Q: The target is an N-acetylmuramoyl-L-alanine amidase from Bacillaceae, possibly just one domain, with this sequence: MGWSQISQHLTTFPDGKVVVGRPFDTPPEGSFGLQNKSVMHAIEANSLAIENVGNFDKNRMTEEQKETIITITALLSLKFGLTPSIESITYHHWWDINSGERVLDKSEGHAVKTCPGTEFFGGNSTTSAKNNFYPLVLSKMKEISASMR
The starting design is a 66-residue minibinder: QRSLVRLARLFIDILESMMASGGVRSPFMEDMFDIVEAMAERHADGDPELEELLRKVKELRADFNN

Predicted structure:
């Protein structure tokens, strides 16, 4: 096992603001939940955590926060050379928080969180991510890249 | 042109919030400054909104470096 603990590096808010919790070049620590070895999918030492303030099991996201999440995720994908997919951008829901097992949508019988929430871009399933989130991230990546040419 | 202004404004708003939170400097913030400056410099000619945003981002970056 070579996985490092991951703490929150960025936090998004309903008004579209972003807070930086830890430097990107510092290994995460002290994050609630990450200390119990429940981790999001990590690309080894390059894993980053984004926390989105709000209860998206009960509440809809604001348009401001949606735009910020898409933009930040697109920037990180460009920075690290990632193509949005369930292999590169993962939801906390897809992992057993006790064992660290990647369970994706097979949550029955596992200790999973609902993060990022059932209202997060159409839901917290792999299908929702593929249909509703990753296409928006990819489109924003193209927009940002085009803006620099 | 309106999409470029919206994108630049969004980057500036995000940078401002990250600076205001007392966050540490990071290569991510430097990348964002580089992107918004490049975008504004390349497309600002004759676009007063992008020219204003370019001034704003340069001021913000100067404050960030202090």
């Amino acid at each position: 096992m070579g996985w490092s603990q991951i703490s929150q590096h960025l936090t998004t808010f309903p008004d579209g603001k972003v807070v930086v919790g830890r430097p990107f070049d510092t290994p995460p620590e002290g994050s609630f939940g990450l200390q119990n070895k429940s981790v999001m999918h990590a690309i080894e030492a390059n894993s980053l955590a984004i926390e989105n303030v709000g209860n998206f099991d009960k509440n809809r996201m604001t348009e401001e926060q949606k735009e910020t999440i898409i933009t930040i995720t697109a920037l990180l994908s460009l920075k690290f050379g990632l193509t949005p997919s369930i292999e590169s951008i993962t939801y906390h829901h897809w992992w057993d928080i006790n064992s660290g097992e990647r369970v994706l949508d097979k949550s029955e019988g596992h200790a999973v969180k609902t993060c990022p929430g059932t209202e997060f871009f159409g839901g917290n399933s792999t299908t929702s991510a593929k249909n509703n989130f990753y296409p928006l991230v990819l489109s924003k990546m193209k927009e940002i890249s085009a803006s620099m040419r | 042109q309106r999409s470029l202004v919206r994108l630049a404004r969004l980057f500036i708003d995000i940078l401002e919030s990250m600076m205001a939170s007392g966050g540490v400097r990071s290569p991510f913030m430097e990348d964002m400054f580089d992107i918004v400056e490049a975008m504004a410099e390349r497309h600002a000619d004759g676009d007063p909104e992008l020219e204003e945003l370019l001034r704003k981002v340069k001021e913000l970056r100067a404050d960030f470096n202090n």
Where do they meet?

A: The binder lays two helices across a largely hydrophobic patch including target Ile72, Leu75, Leu76 and Ile144. Its first helix also reaches the target strand around Val18, while its second runs from target Phe24 and Lys79 to the tail, Ser147 through Arg149. All structures and binding outcomes here are computed estimates, and none has been measured.

Q: Take P27K with R42Y. Binder Pro27 grazes target Lys79, while Arg42 rests against target Arg149 and hydrogen-bonds to its backbone. Is this variant a stronger or weaker binder than the parent, the best design so far?

A: Much weaker, by prediction, with no reliable pose. Lysine may repel target Lys79, and tyrosine may miss the backbone bond.

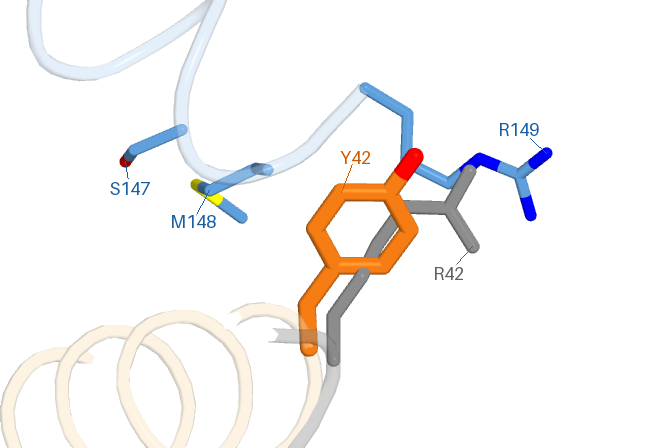
R42Y beside target Ser147, Met148 and Arg149, with the old side chain gray, the new one orange and target residues blue. The close-ups each come from a single predicted structure, whose polar contacts are dashed; the text follows the consensus of the predictions, so the two can differ.

Q: In V24M with I35V, binder Val24 is a loop residue without a steady partner, and Ile35 touches target Ile144 and Met148. Does the variant bind more tightly?

A: No, predicted binding is essentially unchanged, so the parent stays. Met24 brushes target Val20, the shorter Val35 keeps only Met148, and binder Ile14 loses target Ile72. Those lost contacts seem dispensable, unless the methionine compensates.

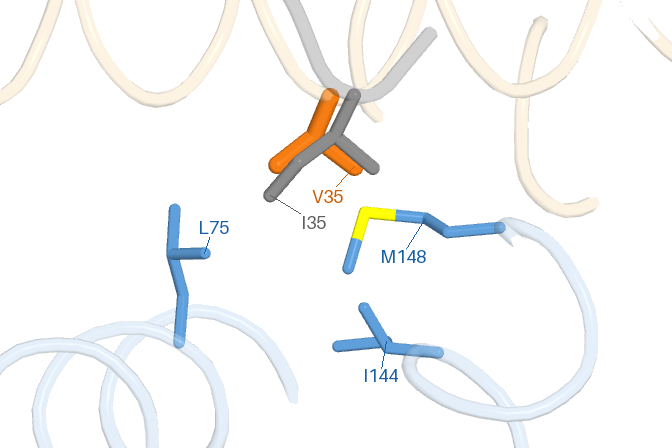
I35V with target Leu75, Ile144 and Met148.

Q: What about S3R with A38R? Binder Ser3 skims target Glu143, and Ala38, in the second helix, has no lasting contact. Is this variant worse at binding?

A: No, it's predicted to be better, and becomes the parent. Arg3 still only skims Glu143, but Arg38 lies against target Met148 and hydrogen-bonds to its backbone. Arginine's reach and hydrogen-bond donors plausibly suit the target's tail, though neither replacement is tested alone.

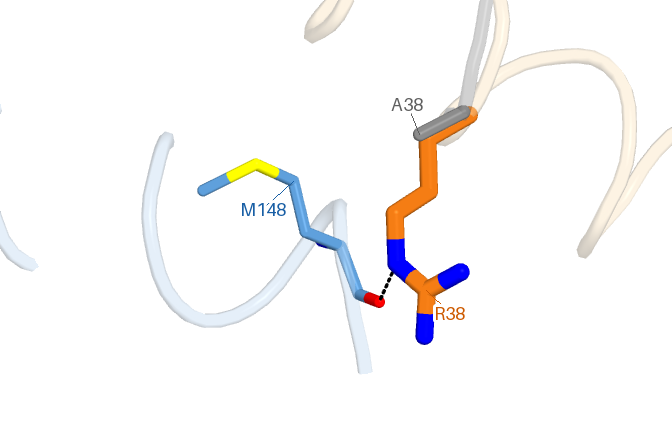
A38R with target Met148.

Q: Binder Met32 sits against target Leu75, and His43 hydrogen-bonds to the backbone of target Ser147. Does M32L with H43N strengthen binding?

A: No, modelled binding gets much weaker. Yet both new residues keep those interactions, and binder Ile14 adds target Thr71. The contacts don't explain this loss.

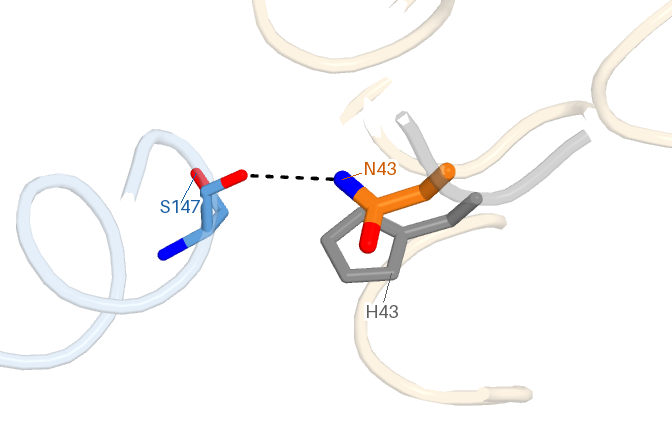
H43N with target Ser147.

Q: Binder Phe28 nestles among target Phe24, Ile72, Leu75 and Leu76, with Met32 also on Leu75. What is the expected effect of F28M with M32V?

A: They are expected to diminish binding. Met28 loses target Phe24 but keeps the rest, Val32 still meets Leu75, and binder Ile14 gains target Thr71. Two smaller side chains may fill this hydrophobic patch less well.

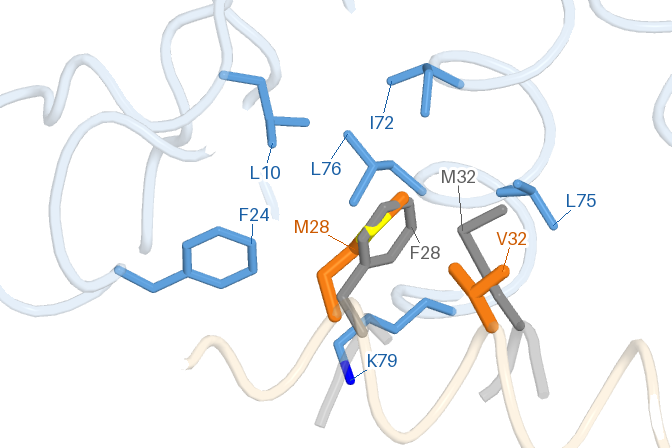
F28M and M32V with target Phe24, Ile72, Leu75 and Leu76.

Q: Binder Ile14 touches target Val18 and Thr68, and Asp31 forms a salt bridge with target Lys79. Does I14M with D31N help or hurt?

A: It hurts badly in the prediction, leaving no dependable pose. Neutral asparagine cannot keep the salt bridge, and the longer methionine may fit poorly between the target's strand and helix.

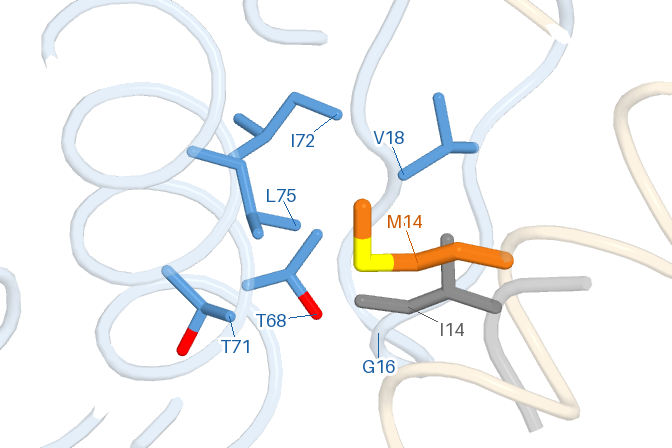
I14M with target Val18, Thr68 and Thr71.

Q: Consider S21L with F28M. Binder Ser21 meets target Val19, and Phe28 occupies the patch around target Leu75. Stronger or weaker?

A: Predicted to be far weaker, without a trustworthy pose. Met28 still docks when paired with M32V, so suspicion falls partly on Leu21, which may crowd the target strand.

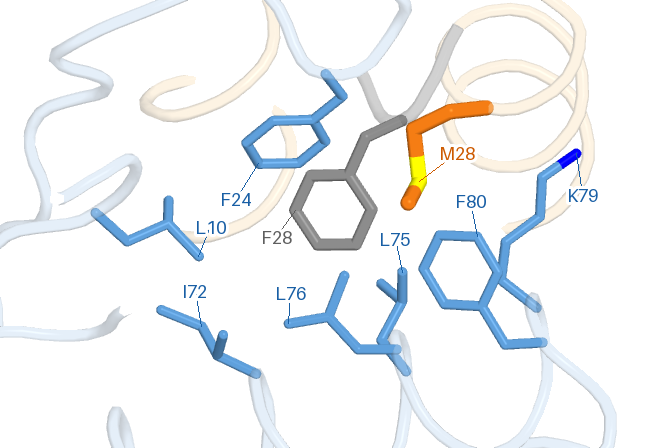
F28M with target Phe24, Ile72, Leu75 and Leu76.

Q: Q1S changes the binder's free first residue, while F28D replaces the ring touching target Phe24, Ile72, Leu75 and Leu76. Does this variant bind more tightly?

A: No, computed binding is weaker. Ser1 stays free. Asp28 keeps target Phe24 and forms a salt bridge with Lys79, but leaves the other three. Binder Arg38 also loses its backbone bond, although Ile14, Asp31 and Ile35 gain contacts. The charge pair apparently cannot repay the lost hydrophobic burial.

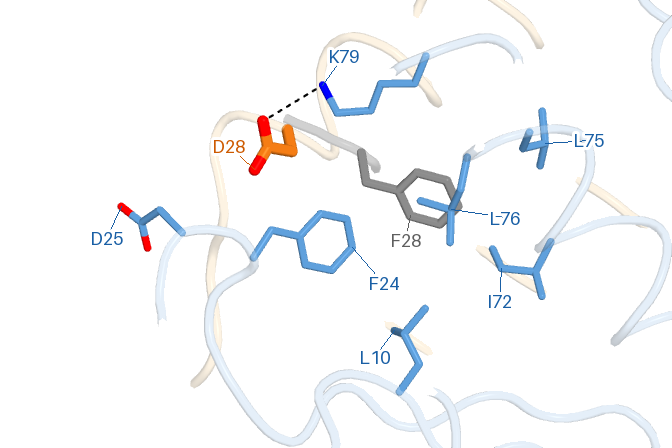
F28D with target Phe24, Leu75 and Lys79.

Q: Binder Ser17 touches target Lys17 and hydrogen-bonds to the backbone of target Val18, while Arg42 holds target Arg149. Is S17W with R42E worse at binding?

A: Yes, worse by prediction, and the pose is different. Trp17 now meets target His9, Leu10, Val20, Phe24, Leu48 and Leu76 and bonds to the Arg22 backbone, while Glu42 has no steady partner. Tryptophan may be too bulky for serine's site, and its many new contacts bring no net gain.

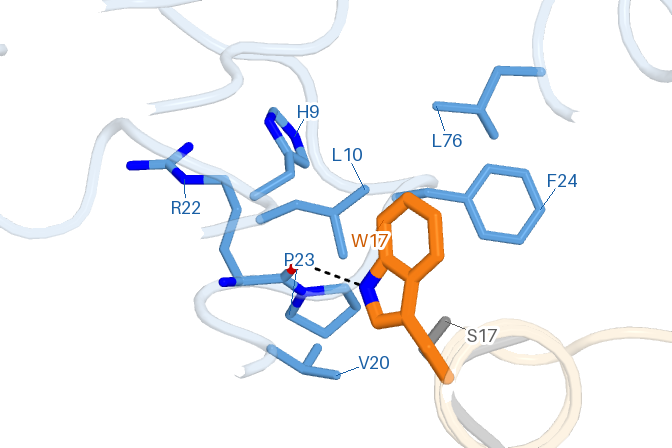
S17W with target His9, Val20, Arg22 and Phe24, the old binder laid onto the new pose.

Q: Binder Ser17 and His43 bond to the target backbone, at Val18 and Ser147 respectively. Does S17Q with H43R strengthen binding?

A: No, predicted binding gets far weaker, and no pose is convincing. Both new side chains can donate hydrogen bonds, but may be too long for these partners.

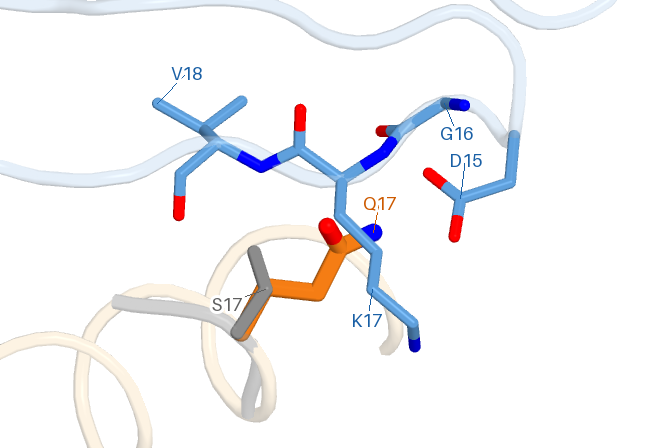
S17Q with target Lys17 and Val18, the variant laid onto the parent's pose.

Q: Binder Leu7 leans on target Glu143 and Ile144, and Phe28 covers the patch around target Leu75. What should be expected of L7R with F28V?

A: Greatly diminished binding is expected, with the pose uncertain. Arginine could pair with Glu143, but puts charge beside Ile144, and valine probably underfills the ring's space.

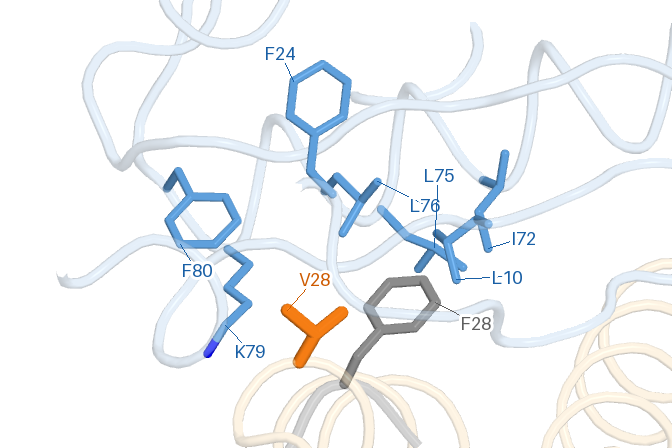
F28V with target Phe24, Ile72, Leu75 and Leu76.

Q: Binder Met39 rests on target Ser147, and Arg42 bonds to the backbone of target Arg149. Does M39Q with R42E help or hurt?

A: It is predicted to hurt severely, and no credible pose emerges. Glutamine makes a packing position polar, and glutamate cannot donate a hydrogen bond as arginine does, so the hold on the tail may fail.

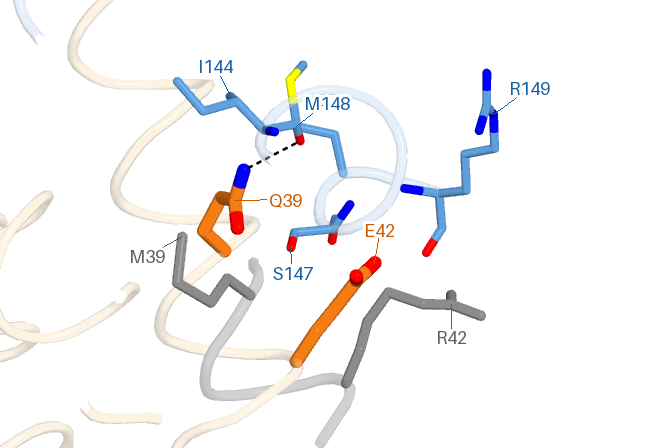
M39Q and R42E with target Ser147, Met148 and Arg149.

Q: In F11I with N66A, binder Phe11 contacts target Thr71, Leu75 and Ile144, while the terminal Asn66 has no steady partner. Is the variant stronger or weaker?

A: Stronger, as modelled, so it becomes the parent. Ile11 touches only target Leu75, and Ala66 remains free. Binder Phe28 gains target Lys79 and Met32 gains Ile72, while Leu4 loses Ser147. A smaller residue at 11 may let the second helix settle better, though Ala66 could also contribute.

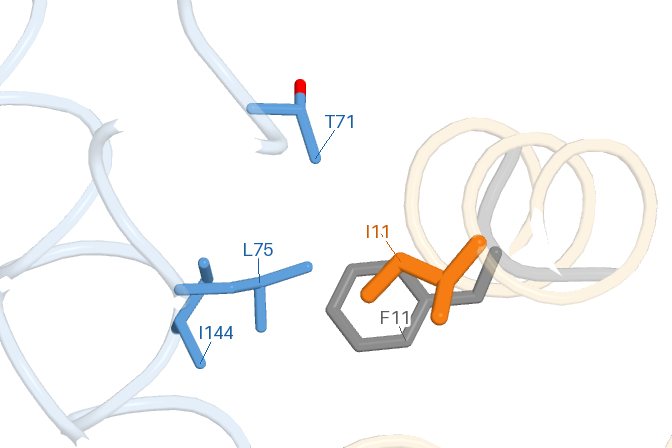
F11I with target Thr71, Leu75 and Ile144.

Q: S17D changes the binder serine that touches target Lys17 and bonds to Val18, and S26E changes a loop residue without steady contacts. Does the pair bind more tightly?

A: No, predicted binding is weaker. Glu26 stays free, and Asp17 keeps serine's interactions while also packing against Val18. But binder Met18 loses its packing and backbone-to-backbone bond with that valine, and Met32 loses target Ile72. New contacts with target Val20 and Thr71 seemingly don't compensate.

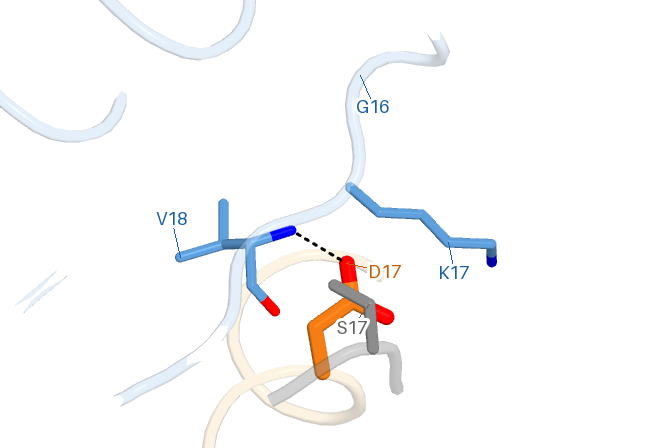
S17D with target Gly16, Lys17 and Val18.

Q: Binder Ile14 touches target Val18 and Thr68, and Phe28 touches target Phe24, Ile72, Leu75, Leu76 and Lys79. Is I14V with F28L worse at binding?

A: No, they're comparable in the prediction, and the parent stays. Val14 keeps Val18, and Leu28 keeps Leu75 and Leu76. Binder Ile11 and Met32 lose contacts, but Val24 and Ser26 reach target Val20, and Leu4 regains Ser147. These gains may offset the losses, so a ring at 28 appears optional here.

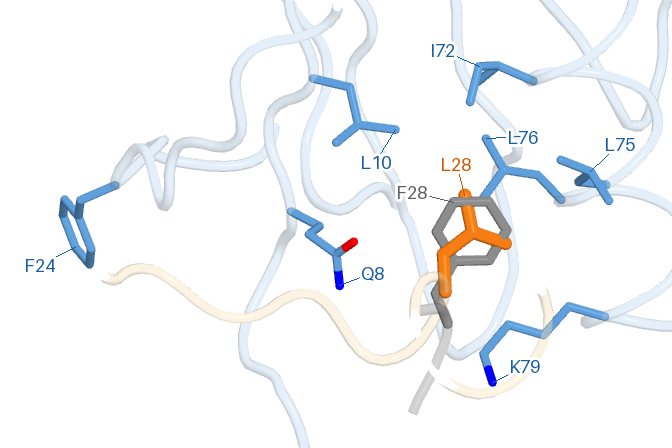
F28L with target Phe24, Ile72, Leu75 and Leu76.

Q: Binder Ser21 meets target Val19, and Arg42 both packs against and bonds to target Arg149. Does S21L with R42Q strengthen binding?

A: No, computed binding gets much weaker. Gln42 keeps the backbone bond but not the packing, and Leu21 moves to target Val20 and Arg22. The pose shifts, with the first helix losing target Glu67 and Glu143 and binder Ser17 bonding to Val20. Leucine's bulk may push that helix out of register.

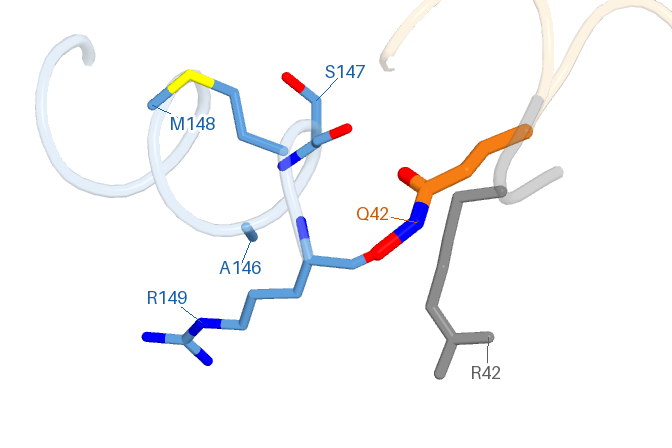
R42Q with target Ser147, Met148 and Arg149.

Q: Binder Ile35 lies against target Met148, and Met39 against target Ser147. What is the expected effect of I35W with M39D?

A: They are expected to diminish binding sharply, with no reliable pose. Tryptophan may overfill its space, and aspartate brings a charge where methionine offers nonpolar packing.

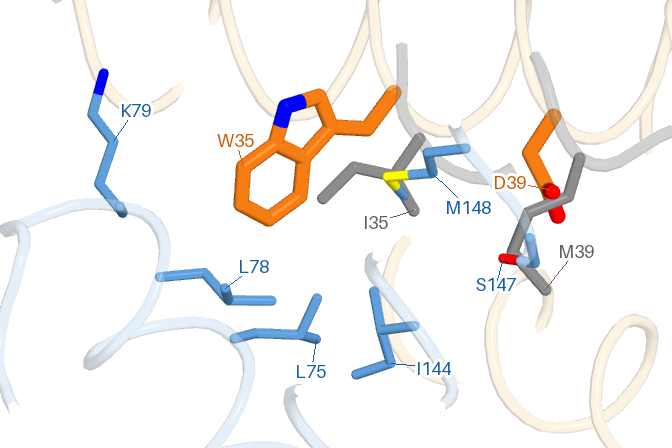
I35W and M39D with target Ile144, Ser147 and Met148.

Q: Binder Ser17 sits by target Lys17 and Val18, and Pro27 just brushes target Lys79. Does S17D with P27L help or hurt?

A: It hurts, by prediction. Leu27 has no steady contact. Asp17 again engages Lys17 and Val18, and binder Met18 again loses its hold on Val18. Binder Phe28 also loses target Ile72, while Arg3 gains a salt bridge with Glu143 and Ile11 and Ile14 add contacts. The recurrence suggests that aspartate disturbs its neighbor's backbone pairing.

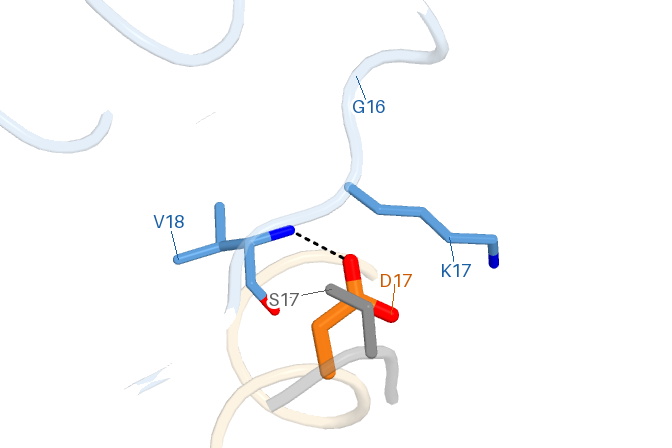
S17D with target Gly16, Lys17 and Val18.

Q: Binder Leu7 contacts target Glu143 and Ile144, and Phe28 spans target Phe24, Ile72, Leu75, Leu76 and Lys79. Is L7A with F28Y stronger or weaker?

A: Far weaker, as predicted, with no dependable pose. Alanine probably leaves a gap over Ile144, and tyrosine's hydroxyl may suit the hydrophobic patch poorly.

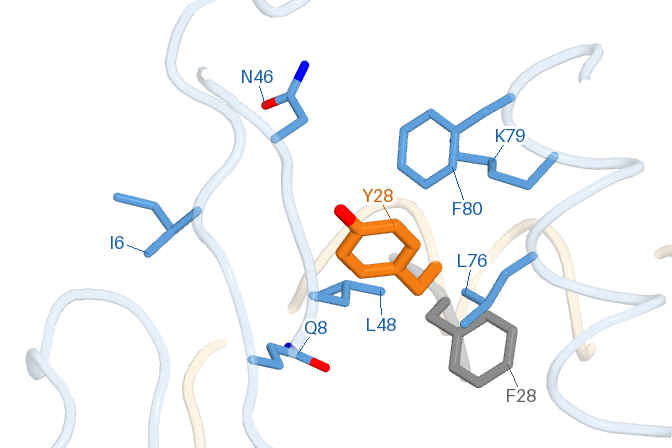
F28Y with target Leu76, Lys79 and Phe80.

Q: Which design is best overall?

A: The one carrying S3R, A38R, F11I and N66A, predicted to bind far better than the start, with a confidently modelled interface. Its sequence is: QRRLVRLARLIIDILESMMASGGVRSPFMEDMFDIVERMAERHADGDPELEELLRKVKELRADFNA

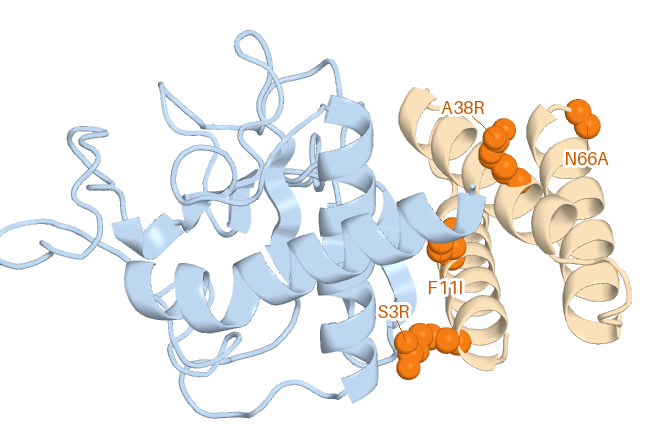
The final complex, target pale blue and binder pale orange, with side chains that differ from the start as orange spheres.

Q: What does this target want from a binder?

A: The predictions favor a well-fitted hydrophobic center: binder Leu7, Leu10, Ile11, Ile14, Phe28 and Met32 over the target's helices, around Ile72, Leu75 and Ile144. More bulk is not always favored, since isoleucine serves at 11 and leucine at 28 is tolerated alongside Val14.

Along the target strand, they favor small serines at binder 17 and 21 and the backbone pairing of binder Met18 with target Val18. Binder Asp31 supplies the charge for target Lys79. At the target's tail, they favor nonpolar Ile35 and Met39, with Arg38, Arg42 and His43 bonding to the backbone.

They disfavor variants that enlarge binder 17 or 21, put charge at 7, 17 or 28, make 39 polar, or replace Arg42 or His43. Because replacements always come in pairs, each of these single-position preferences remains an inference.